Mutating a nanobody against an acyl carrier protein

The target was an acyl carrier protein from Actinomycetes, with the sequence: MTTTYGRLVEILARLHDAPADRIRPEATFAELDVDSLTMVEISIRIERDLGVTVADDELRSDLTLAATAVLIEAGLAARPRPLP

The starting nanobody binder, numbered sequentially along its chain, was: DVQLVESGGGLVQAGGSLRLSCAASGFTFDDDNMYWGRQAPGKGREWVSGIDAIYGFAAYASSVKGRFTISRDNAKNTLYLQMNNLKPEDTALYYCVKITVYSGSSSYLLDFYSYWGQGTQVTVSS

Predicted structure:
């Protein structure tokens, strides 16, 4: 588990009620029953809390949580500006 | 010392295919997520794709999804990018990237640093 994955799980747990044993790296947001409004709120929290803007068409419900952590890290590194 | 060496670039006509490789050394390749980035002339760096170290799950930038496939061979410490249906807008210097992320000491934000190879040029003609 990466630091980024742990932070993603914290965001998810605040916004969506699911049993802890269902929240696993190989689970998708769709499998966890995360709806489209909550997906938008997750994106907003990723930007606010982690400093990464993810495109709406890239953060989709069919991504696994592990792939989402990859997406977040890619967003950090590809930017020309370092985090504050 | 982290080293990332890209190869496989070249000149190709639109609609064509290329396969990029990245030979990695100086770290435990099996433990790290790996990424491809690119930089087109006169533009900033952008991410292309990434692959999870443990499960092999991949993420793609919307501009390449469905056309590019990232993969890794942990036995050979090698990262790959299969690029199909290439377009002139894919013309760029392509980089193999390793990212190290840690919690920021004085803020809630993630700190990180990244290692970028020298890049391999991909040129797609019309």
């Amino acid at each position: 588990m990466t630091t980024t994955y742990g932070r993603l799980v914290e965001i998810l747990a605040r916004l969506h009620d699911a049993p802890a044993d269902r929240i696993r790296p190989e689970a998708t947001f769709a499998e966890l029953d995360v709806d489209s409004l909550t997906m938008v709120e997750i994106s907003i929290r990723i930007e606010r809390d982690l400093g990464v803007t993810v495109a709406d068409d890239e953060l989709r419900s069919d991504l696994t949580l592990a792939a989402t952590a990859v997406l977040i890290e890619a967003g950090l590194a590809a930017r020309p500006r370092p985090l504050p | 010392d982290v080293q990332l060496v890209e190869s496989g670039g070249g000149l190709v006509q639109a609609g064509g295919s290329l396969r990029l490789s990245c030979a990695a050394s100086g770290f435990t390749f099996d433990d790290d997520n790996m990424y491809w980035g690119r930089q087109a002339p006169g533009k900033g760096r952008e991410w292309v794709s990434g692959i999870d170290a443990i499960y092999g799950f991949a993420a793609y930038a919307s501009s390449v999804k469905g056309r590019f496939t990232i993969s890794r061979d942990n036995a050979k410490n090698t990262l790959y990018l299969q690029m199909n249906n290439l377009k002139p807008e894919d013309t760029a210097l392509y980089y193999c990237v390793k990212i190290t992320v840690y919690s920021g000491s004085s803020s809630y934000l993630l700190d990180f640093y990244s290692y970028w190879g020298q890049g391999t040029q991909v040129t797609v003609s019309s």

Every structure and binding outcome here came from computational prediction rather than measurement.

What Asn33Phe+Ser103Asn+Phe112Asn produced in the binder was far weaker predicted binding than the starting design, which remained the incumbent, or best design so far. Binder Asn33, in CDR1, had hydrogen-bonded to target Glu73, while in CDR3 Ser103 had grazed target Thr3 and Phe112 had rested on target Leu76 and Ala77. The variant could not be placed reliably, so its contacts were unknown.

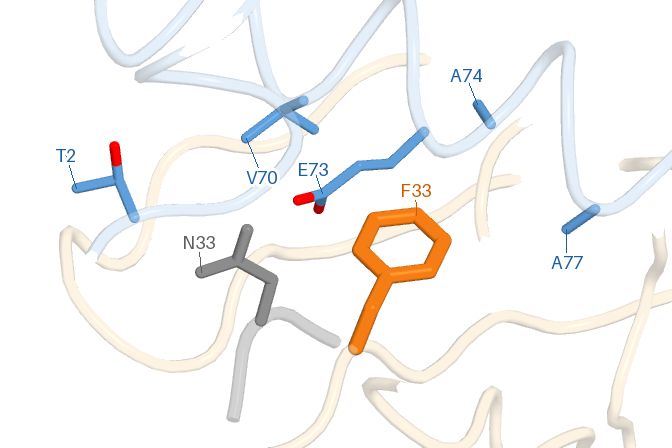
Asn33Phe near target Val70, Glu73 and Ala74, with the old side chain gray, the new one orange and target residues blue. Each close-up shows one of several predicted models, with close polar atoms joined by dashes; only those that persist from model to model count as bonds in the text.

With Asn33Phe+Ser103Asn, the binder was predicted to grip the target far worse, again without a dependable pose. Keeping binder Phe112 therefore offered no rescue. A phenyl ring cannot replace the amide's hydrogen bond to target Glu73, which made Asn33Phe the likelier culprit, though it was not isolated.

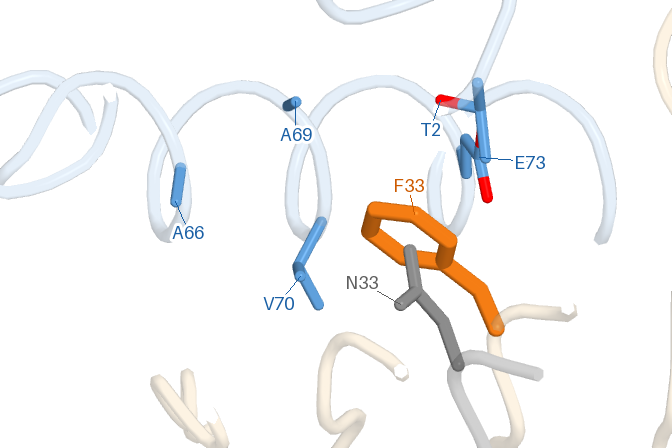
Asn33Phe near target Ala69, Val70 and Glu73.

The Asn33Phe+Phe57Pro+Phe112Asn variant was modelled to bind far less tightly than the incumbent, and its position on the target was uncertain. Besides sacrificing the bond to target Glu73, it removed a CDR2 ring that had lain across target Glu26, Thr64, Ala66 and Ala67. Either loss could have mattered.

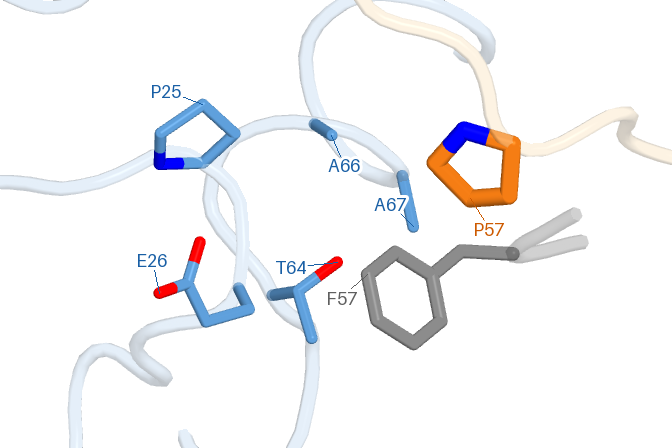
Phe57Pro beside target Glu26, Thr64, Ala66 and Ala67.

The Ser103Thr+Tyr108Gly+Phe112Asn variant was predicted to bind more avidly, and it became the incumbent. Binder Thr103 gained a hydrogen bond to target Arg7, and Gly108 kept the backbone bond that tyrosine had made to the same arginine. Binder Asn112 gave up target Ala77 but stayed against target Leu76 and hydrogen-bonded to its backbone. Nearby, binder Leu109 added contacts with target Asp49 and Gly51, and binder Leu110 formed a backbone-to-backbone bond with target Leu50. Glycine's flexibility may have helped CDR3 settle, but no single mutation could be credited.

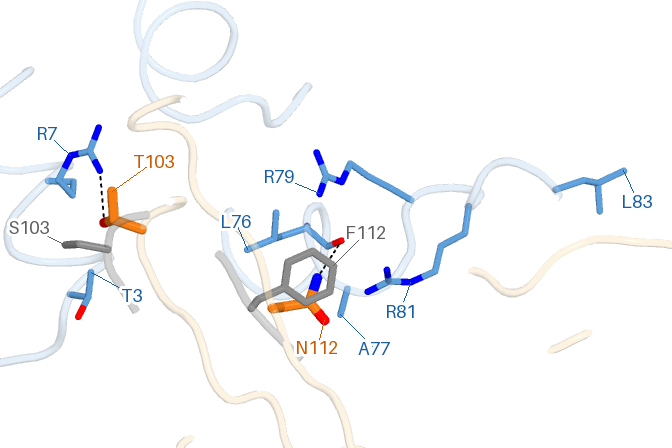
Phe112Asn and Ser103Thr with target Arg7, Leu76 and Ala77.

For Phe57Pro+Thr100Asp, predicted binding was far lower than the incumbent's. The binder's phenylalanine had covered target Glu26, Thr64 and Ala67, whereas the compact proline reached only target Ala66. New contacts from binder Tyr55 to target Ala66 and binder Ala59 to target Val70 apparently did not compensate. Neither residue at CDR3 position 100 touched the target consistently, so any cost there was probably indirect.

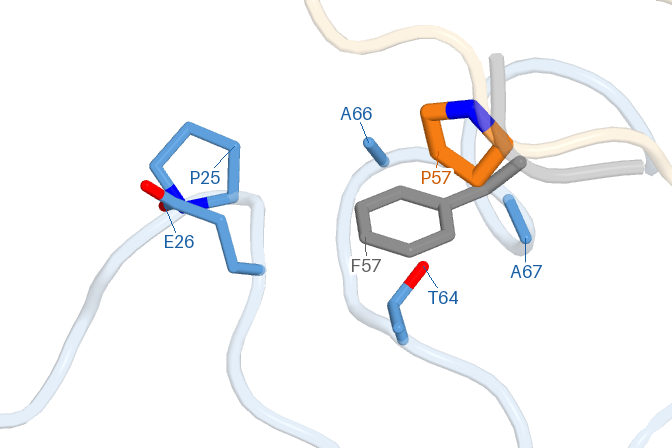
Phe57Pro near target Glu26, Thr64, Ala66 and Ala67.

The Asn33Phe+Ala53His+Phe57Pro variant was dropped, with much poorer predicted binding and no trustworthy pose. Binder Ala53, in CDR2, had made no lasting contact. The more evident liabilities were again the lost hydrogen bond to target Glu73 and the missing ring at binder position 57.

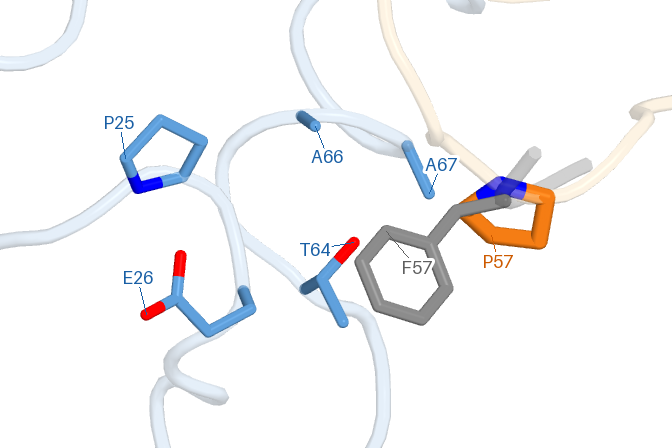
Phe57Pro with target Pro25, Glu26, Thr64 and Ala67.

What Tyr35Leu+Ser114Asp produced was tighter predicted binding, and both mutations were carried forward. In CDR1, binder Tyr35 had touched target Val70, Glu73 and Ala74 and hydrogen-bonded to Glu73, while leucine kept only Ala74. In CDR3, Ser114 had brushed target Ala77, and aspartate now formed a salt bridge with target Arg81. Binder Trp47, Ile99 and Asn112 also picked up contacts with target Ala78, Glu73 and Arg79, respectively. The charge pair, a closer fit around the smaller leucine, or both may have outweighed the lost bond.

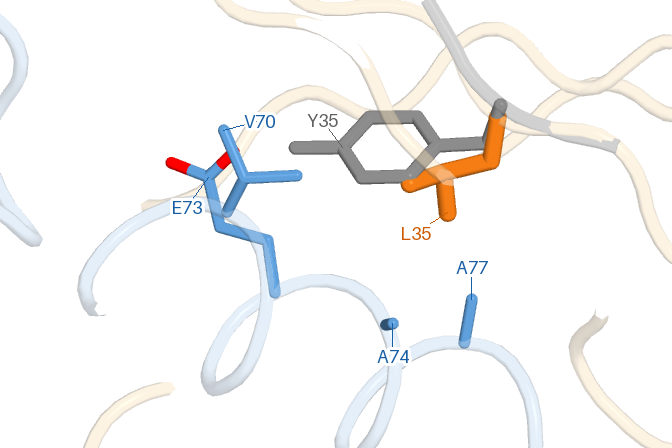
Tyr35Leu facing target Val70, Glu73 and Ala74.

With Asp52Glu+Phe57Tyr+Leu110Arg, the binder was expected to hold the target far worse, and it could not be positioned with confidence. Binder Leu110 had nestled against target Arg7, Leu50 and Leu76, so arginine would bring positive charge to a largely greasy patch beside another arginine. The CDR2 mutations were milder, lengthening Asp52, which had skimmed target Ala66 and Val70, and adding a hydroxyl to Phe57. The incumbent stood.

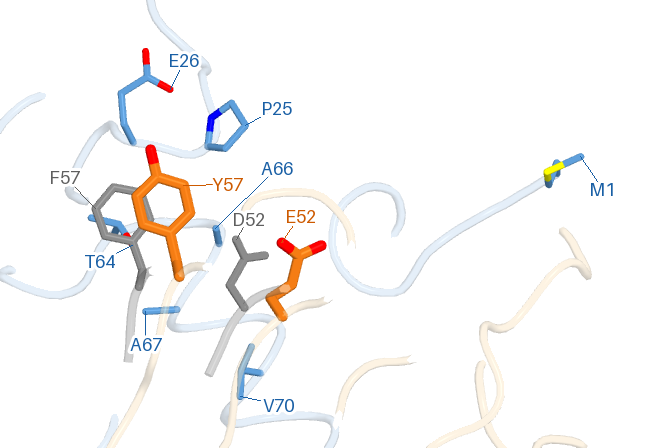
Phe57Tyr and Asp52Glu near target Glu26, Thr64, Ala66 and Val70.

The Asn33His+Leu35Val+Tyr55Asn variant was computed to bind far less tightly than the incumbent and yielded no reliable complex. Histidine can donate a hydrogen bond, but its ring may not have suited the geometry at target Glu73. The other mutations shrank binder side chains that had leaned on target Ala74 and Pro25, so the blame could not be assigned.

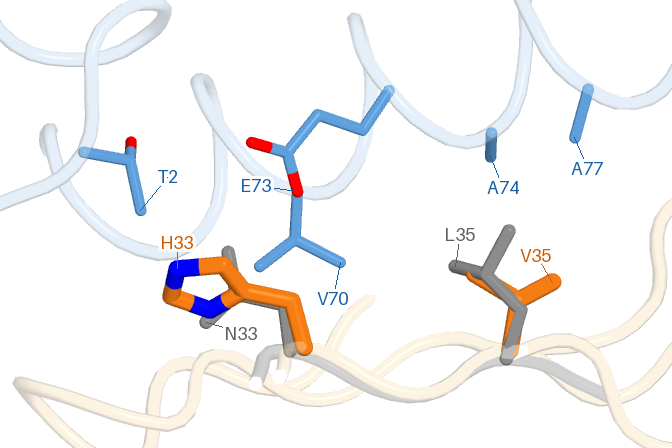
Asn33His and Leu35Val, laid onto the earlier design's pose, near target Val70, Glu73 and Ala74.

The Ala53His+Phe57Pro variant was predicted to bind less avidly than the incumbent and was set aside. Binder His53 merely grazed target Thr2. Pro57 touched target Thr64, Ala66 and Ala67 but lacked the phenylalanine's reach to Glu26, and binder Tyr55 left target Pro25. This pair had fared worse still alongside Asn33Phe, consistent with Asn33 mattering, although the incumbent had since changed.

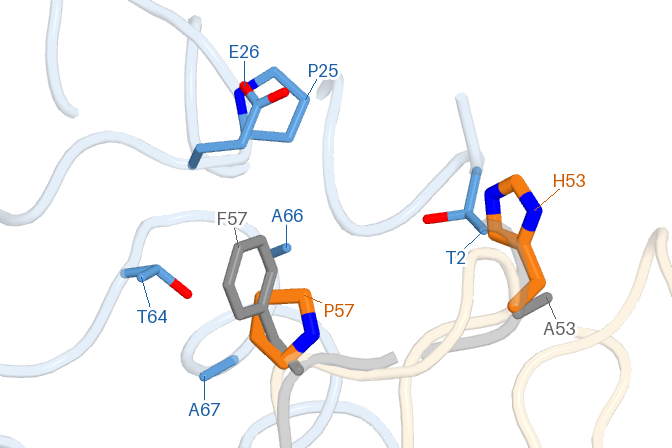
Phe57Pro and Ala53His with target Thr2, Pro25, Glu26 and Thr64.

For Gly50Phe+Gly108Ser+Leu110Phe, modelled binding was far lower, with no credible pose, and the incumbent stayed. All three mutations added bulk. Binder Gly50, in CDR2, lay close to target Val70, and a ring there or in Leu110's place between target Leu50 and Leu76 may have crowded the interface. Serine at binder position 108 could in principle have kept the backbone bond to target Arg7.

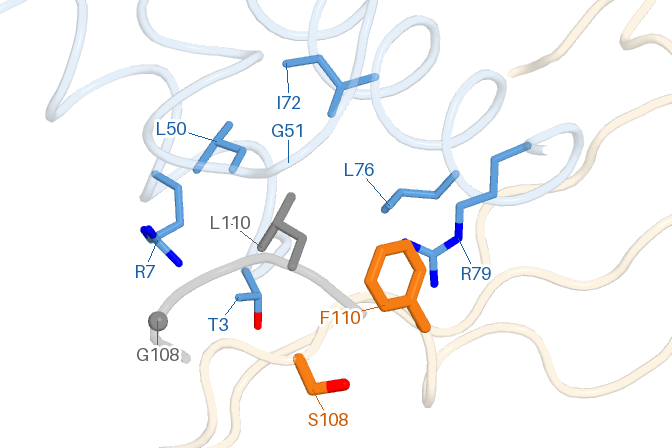
Leu110Phe and Gly108Ser, overlaid on the earlier design's pose, with target Arg7, Leu50 and Leu76.

The Ile51Leu+Asp52Trp+Gly108Arg variant was discarded, its predicted binding much weaker and its pose unresolved. Binder Ile51 and Asp52 had only skirted target Val70, but light contact need not mean room for a tryptophan. Binder position 108 had accommodated tyrosine, so an arginine there was perhaps troubled less by size than by repulsion from target Arg7.

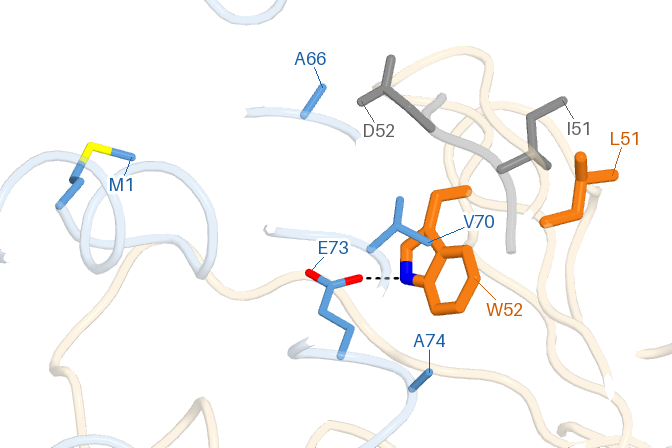
Asp52Trp and Ile51Leu near target Ala66 and Val70.

What Ile54Asp+Ile99Leu+Thr103Asn produced was stronger predicted binding, making this variant the incumbent. In CDR2, Asp54 grazed target Met1 just as isoleucine had. Binder Leu99 kept target Glu73 but released Ala77, Asn103 preserved the hydrogen bond to target Arg7, and Asn112 regained its bond to the backbone of target Leu76. These small shifts did not clearly explain the gain. Asn103 was evidently acceptable here, which pointed further toward Asn33Phe in the earliest variants.

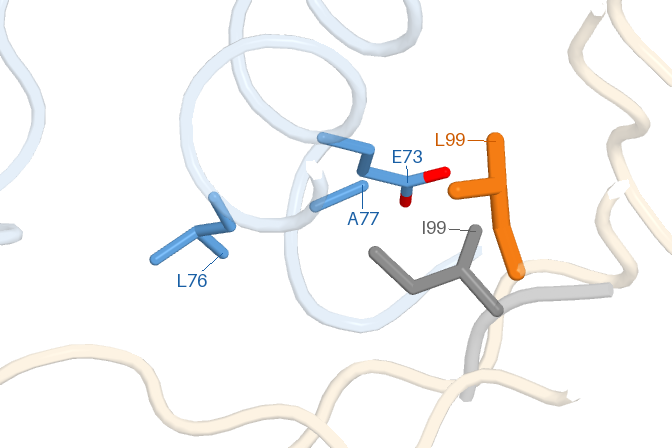
Ile99Leu beside target Glu73, Leu76 and Ala77.

With Leu99Asn+Val101Arg+Asn112Gly, the binder was predicted to grip far worse, and no convincing complex emerged. Binder Leu99 and Val101 had supplied nonpolar contact with target Glu73, and Val101 with Leu76 too. Polar replacements probably suited that surface poorly, even with a glutamate available to the arginine. Glycine also removed the binder's Asn112 side chain, which had engaged target Leu76 and Arg79. The incumbent was kept.

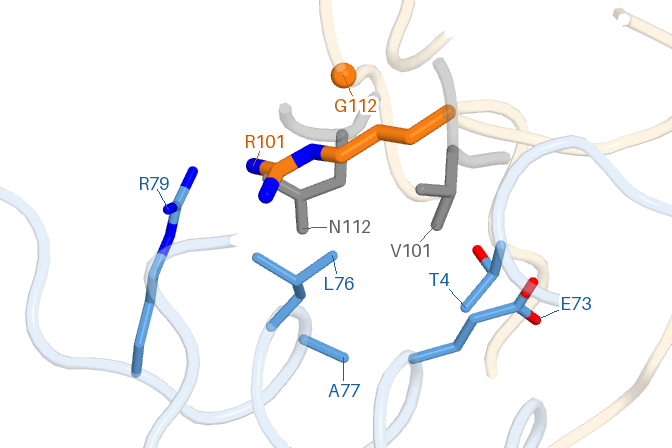
Val101Arg and Asn112Gly, superimposed on the earlier design's pose, near target Glu73, Leu76 and Arg79.

The Ile51His+Asp54Glu+Phe57Val variant was modelled to bind far less tightly than the incumbent. Binder His51 still only brushed target Val70, and Glu54 gained a hydrogen bond to the backbone of target Met1. Val57, however, touched target Ala66 and Ala67 while losing Glu26 and Thr64. Binder Asn33, Ser62 and Leu99 also lost packing against target Val70, Glu58 and Glu73, respectively, suggesting that the whole binder sat differently.

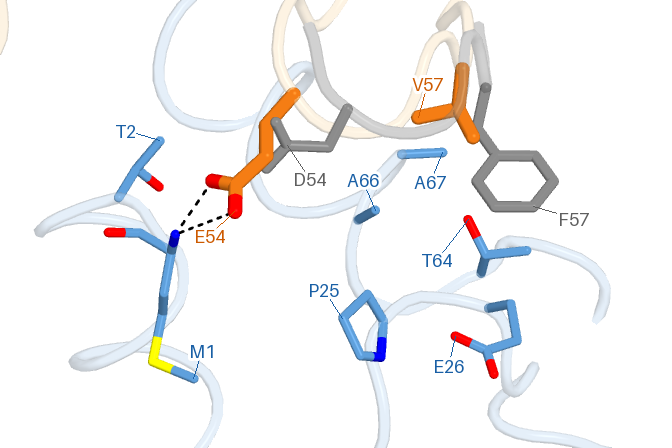
Phe57Val and Asp54Glu with target Met1, Glu26, Thr64 and Ala67.

The Leu35Tyr+Asp54Phe+Leu99Ile variant was expected to bind less avidly than the incumbent and was not kept. Binder Tyr35 recovered its old contacts, including the hydrogen bond to target Glu73, while Phe54 found no steady partner and Ile99 touched target Ala77 instead of Glu73. Meanwhile binder Asn33 lost target Val70, Trp47 lost target Ala78, and Asn112 lost its bond to target Leu76. The larger tyrosine may have held its neighbours away, though it did not change alone.

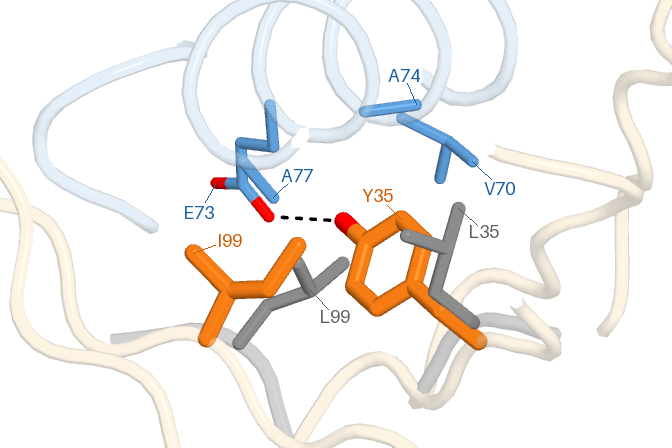
Leu35Tyr and Leu99Ile facing target Val70, Glu73, Ala74 and Ala77.

For Gly50Phe+Leu109Ile+Leu110Val, computed binding was far lower than the incumbent's, and the pose was indeterminate. Binder Leu109 had lain along target Asp49, Leu50 and Gly51, and Leu110 against target Thr4, Leu50 and Leu76. Isoleucine and valine branch nearer the backbone and may have fitted badly, although Gly50Phe could have caused the loss by itself.

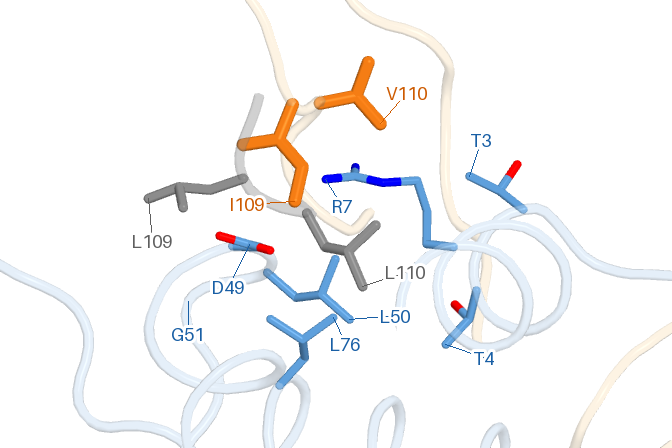
Leu110Val and Leu109Ile, placed on the earlier design's pose, with target Thr4, Asp49, Leu50 and Leu76.

The Asp54Glu+Tyr55Phe+Ala58Leu variant was rejected, with far weaker predicted binding. Binder Glu54 again bonded to the backbone of target Met1, Phe55 stayed on target Pro25, and Leu58, like alanine, hardly reached target Ala67. Elsewhere some contacts formed, while binder Asn33, Trp47 and Ala59 lost target Val70, Glu58 and Leu71, respectively. Reaching for Met1 may have shifted the binder, but the contacts did not readily explain so large a loss.

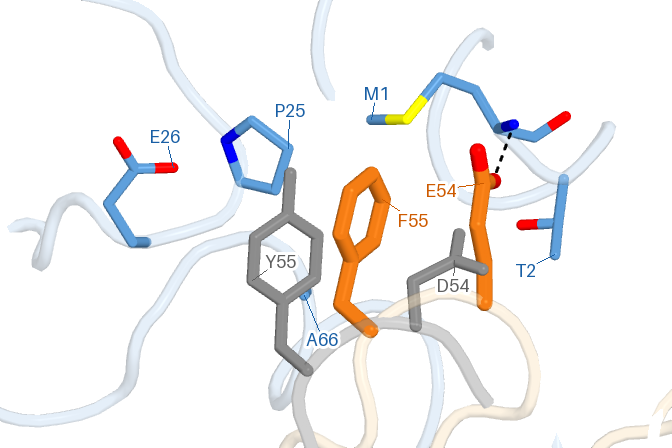
Tyr55Phe and Asp54Glu near target Met1, Pro25 and Glu26.

What Asp54Tyr+Tyr55Met produced was essentially unaltered predicted binding, so the incumbent remained. Binder Tyr54 settled against target Met1 and Pro25 and hydrogen-bonded to Glu26, while Met55 gave up Pro25 and only grazed Glu26. One ring appeared to have taken over its neighbour's job.

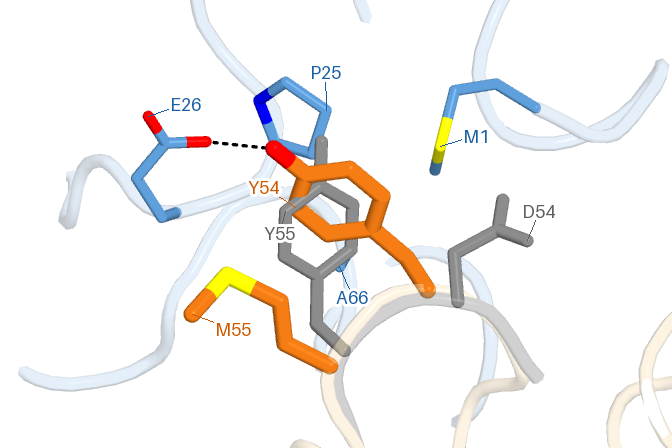
Asp54Tyr and Tyr55Met with target Met1, Pro25 and Glu26.

The best design overall carried Tyr35Leu+Ile54Asp+Ile99Leu+Ser103Asn+Tyr108Gly+Phe112Asn+Ser114Asp. It was predicted to bind far better than the start, with a confidently modelled interface, and its sequence was: DVQLVESGGGLVQAGGSLRLSCAASGFTFDDDNMLWGRQAPGKGREWVSGIDADYGFAAYASSVKGRFTISRDNAKNTLYLQMNNLKPEDTALYYCVKLTVYNGSSSGLLDNYDYWGQGTQVTVSS

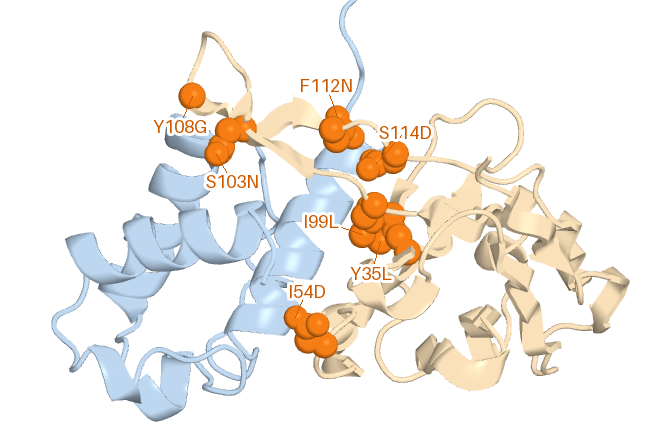
The whole final complex, with the target pale blue, the binder pale orange and side chains that differ from the start shown as orange spheres.

The predictions favored a binder that covered the target helix around Val70 to Ala77 with modestly sized side chains and well-placed hydrogen bonds. That meant binder Asn33 bonding to target Glu73, Leu35 on target Ala74, and nonpolar Leu99 and Val101 along target Glu73 and Leu76. Framework Trp47 covered target Glu58, Leu71, Ala74 and Ala78. In CDR2, the preference was for Phe57 across target Glu26, Thr64 and Ala67, with a ring at binder position 54 or 55 on target Pro25.

In CDR3, the predictions favored leucines at 109 and 110 around target Leu50, glycine at 108, and a small polar residue at 103 for target Arg7. Binder Asn112 served target Leu76 and Arg79. Acidic residues nearby suited the target's arginine-bearing tail, although the final salt bridge joined binder Asp111 to target Arg79 and the one from Asp114 did not persist.

The changes to avoid were replacing binder Asn33, Phe57 or Leu110, putting large rings at 50 or 52, placing glutamate at 54, and introducing arginine at 101, 108 or 110. Because mutations always came in groups, these were patterns across variants, and an added hydrogen bond was no guarantee of better predicted binding.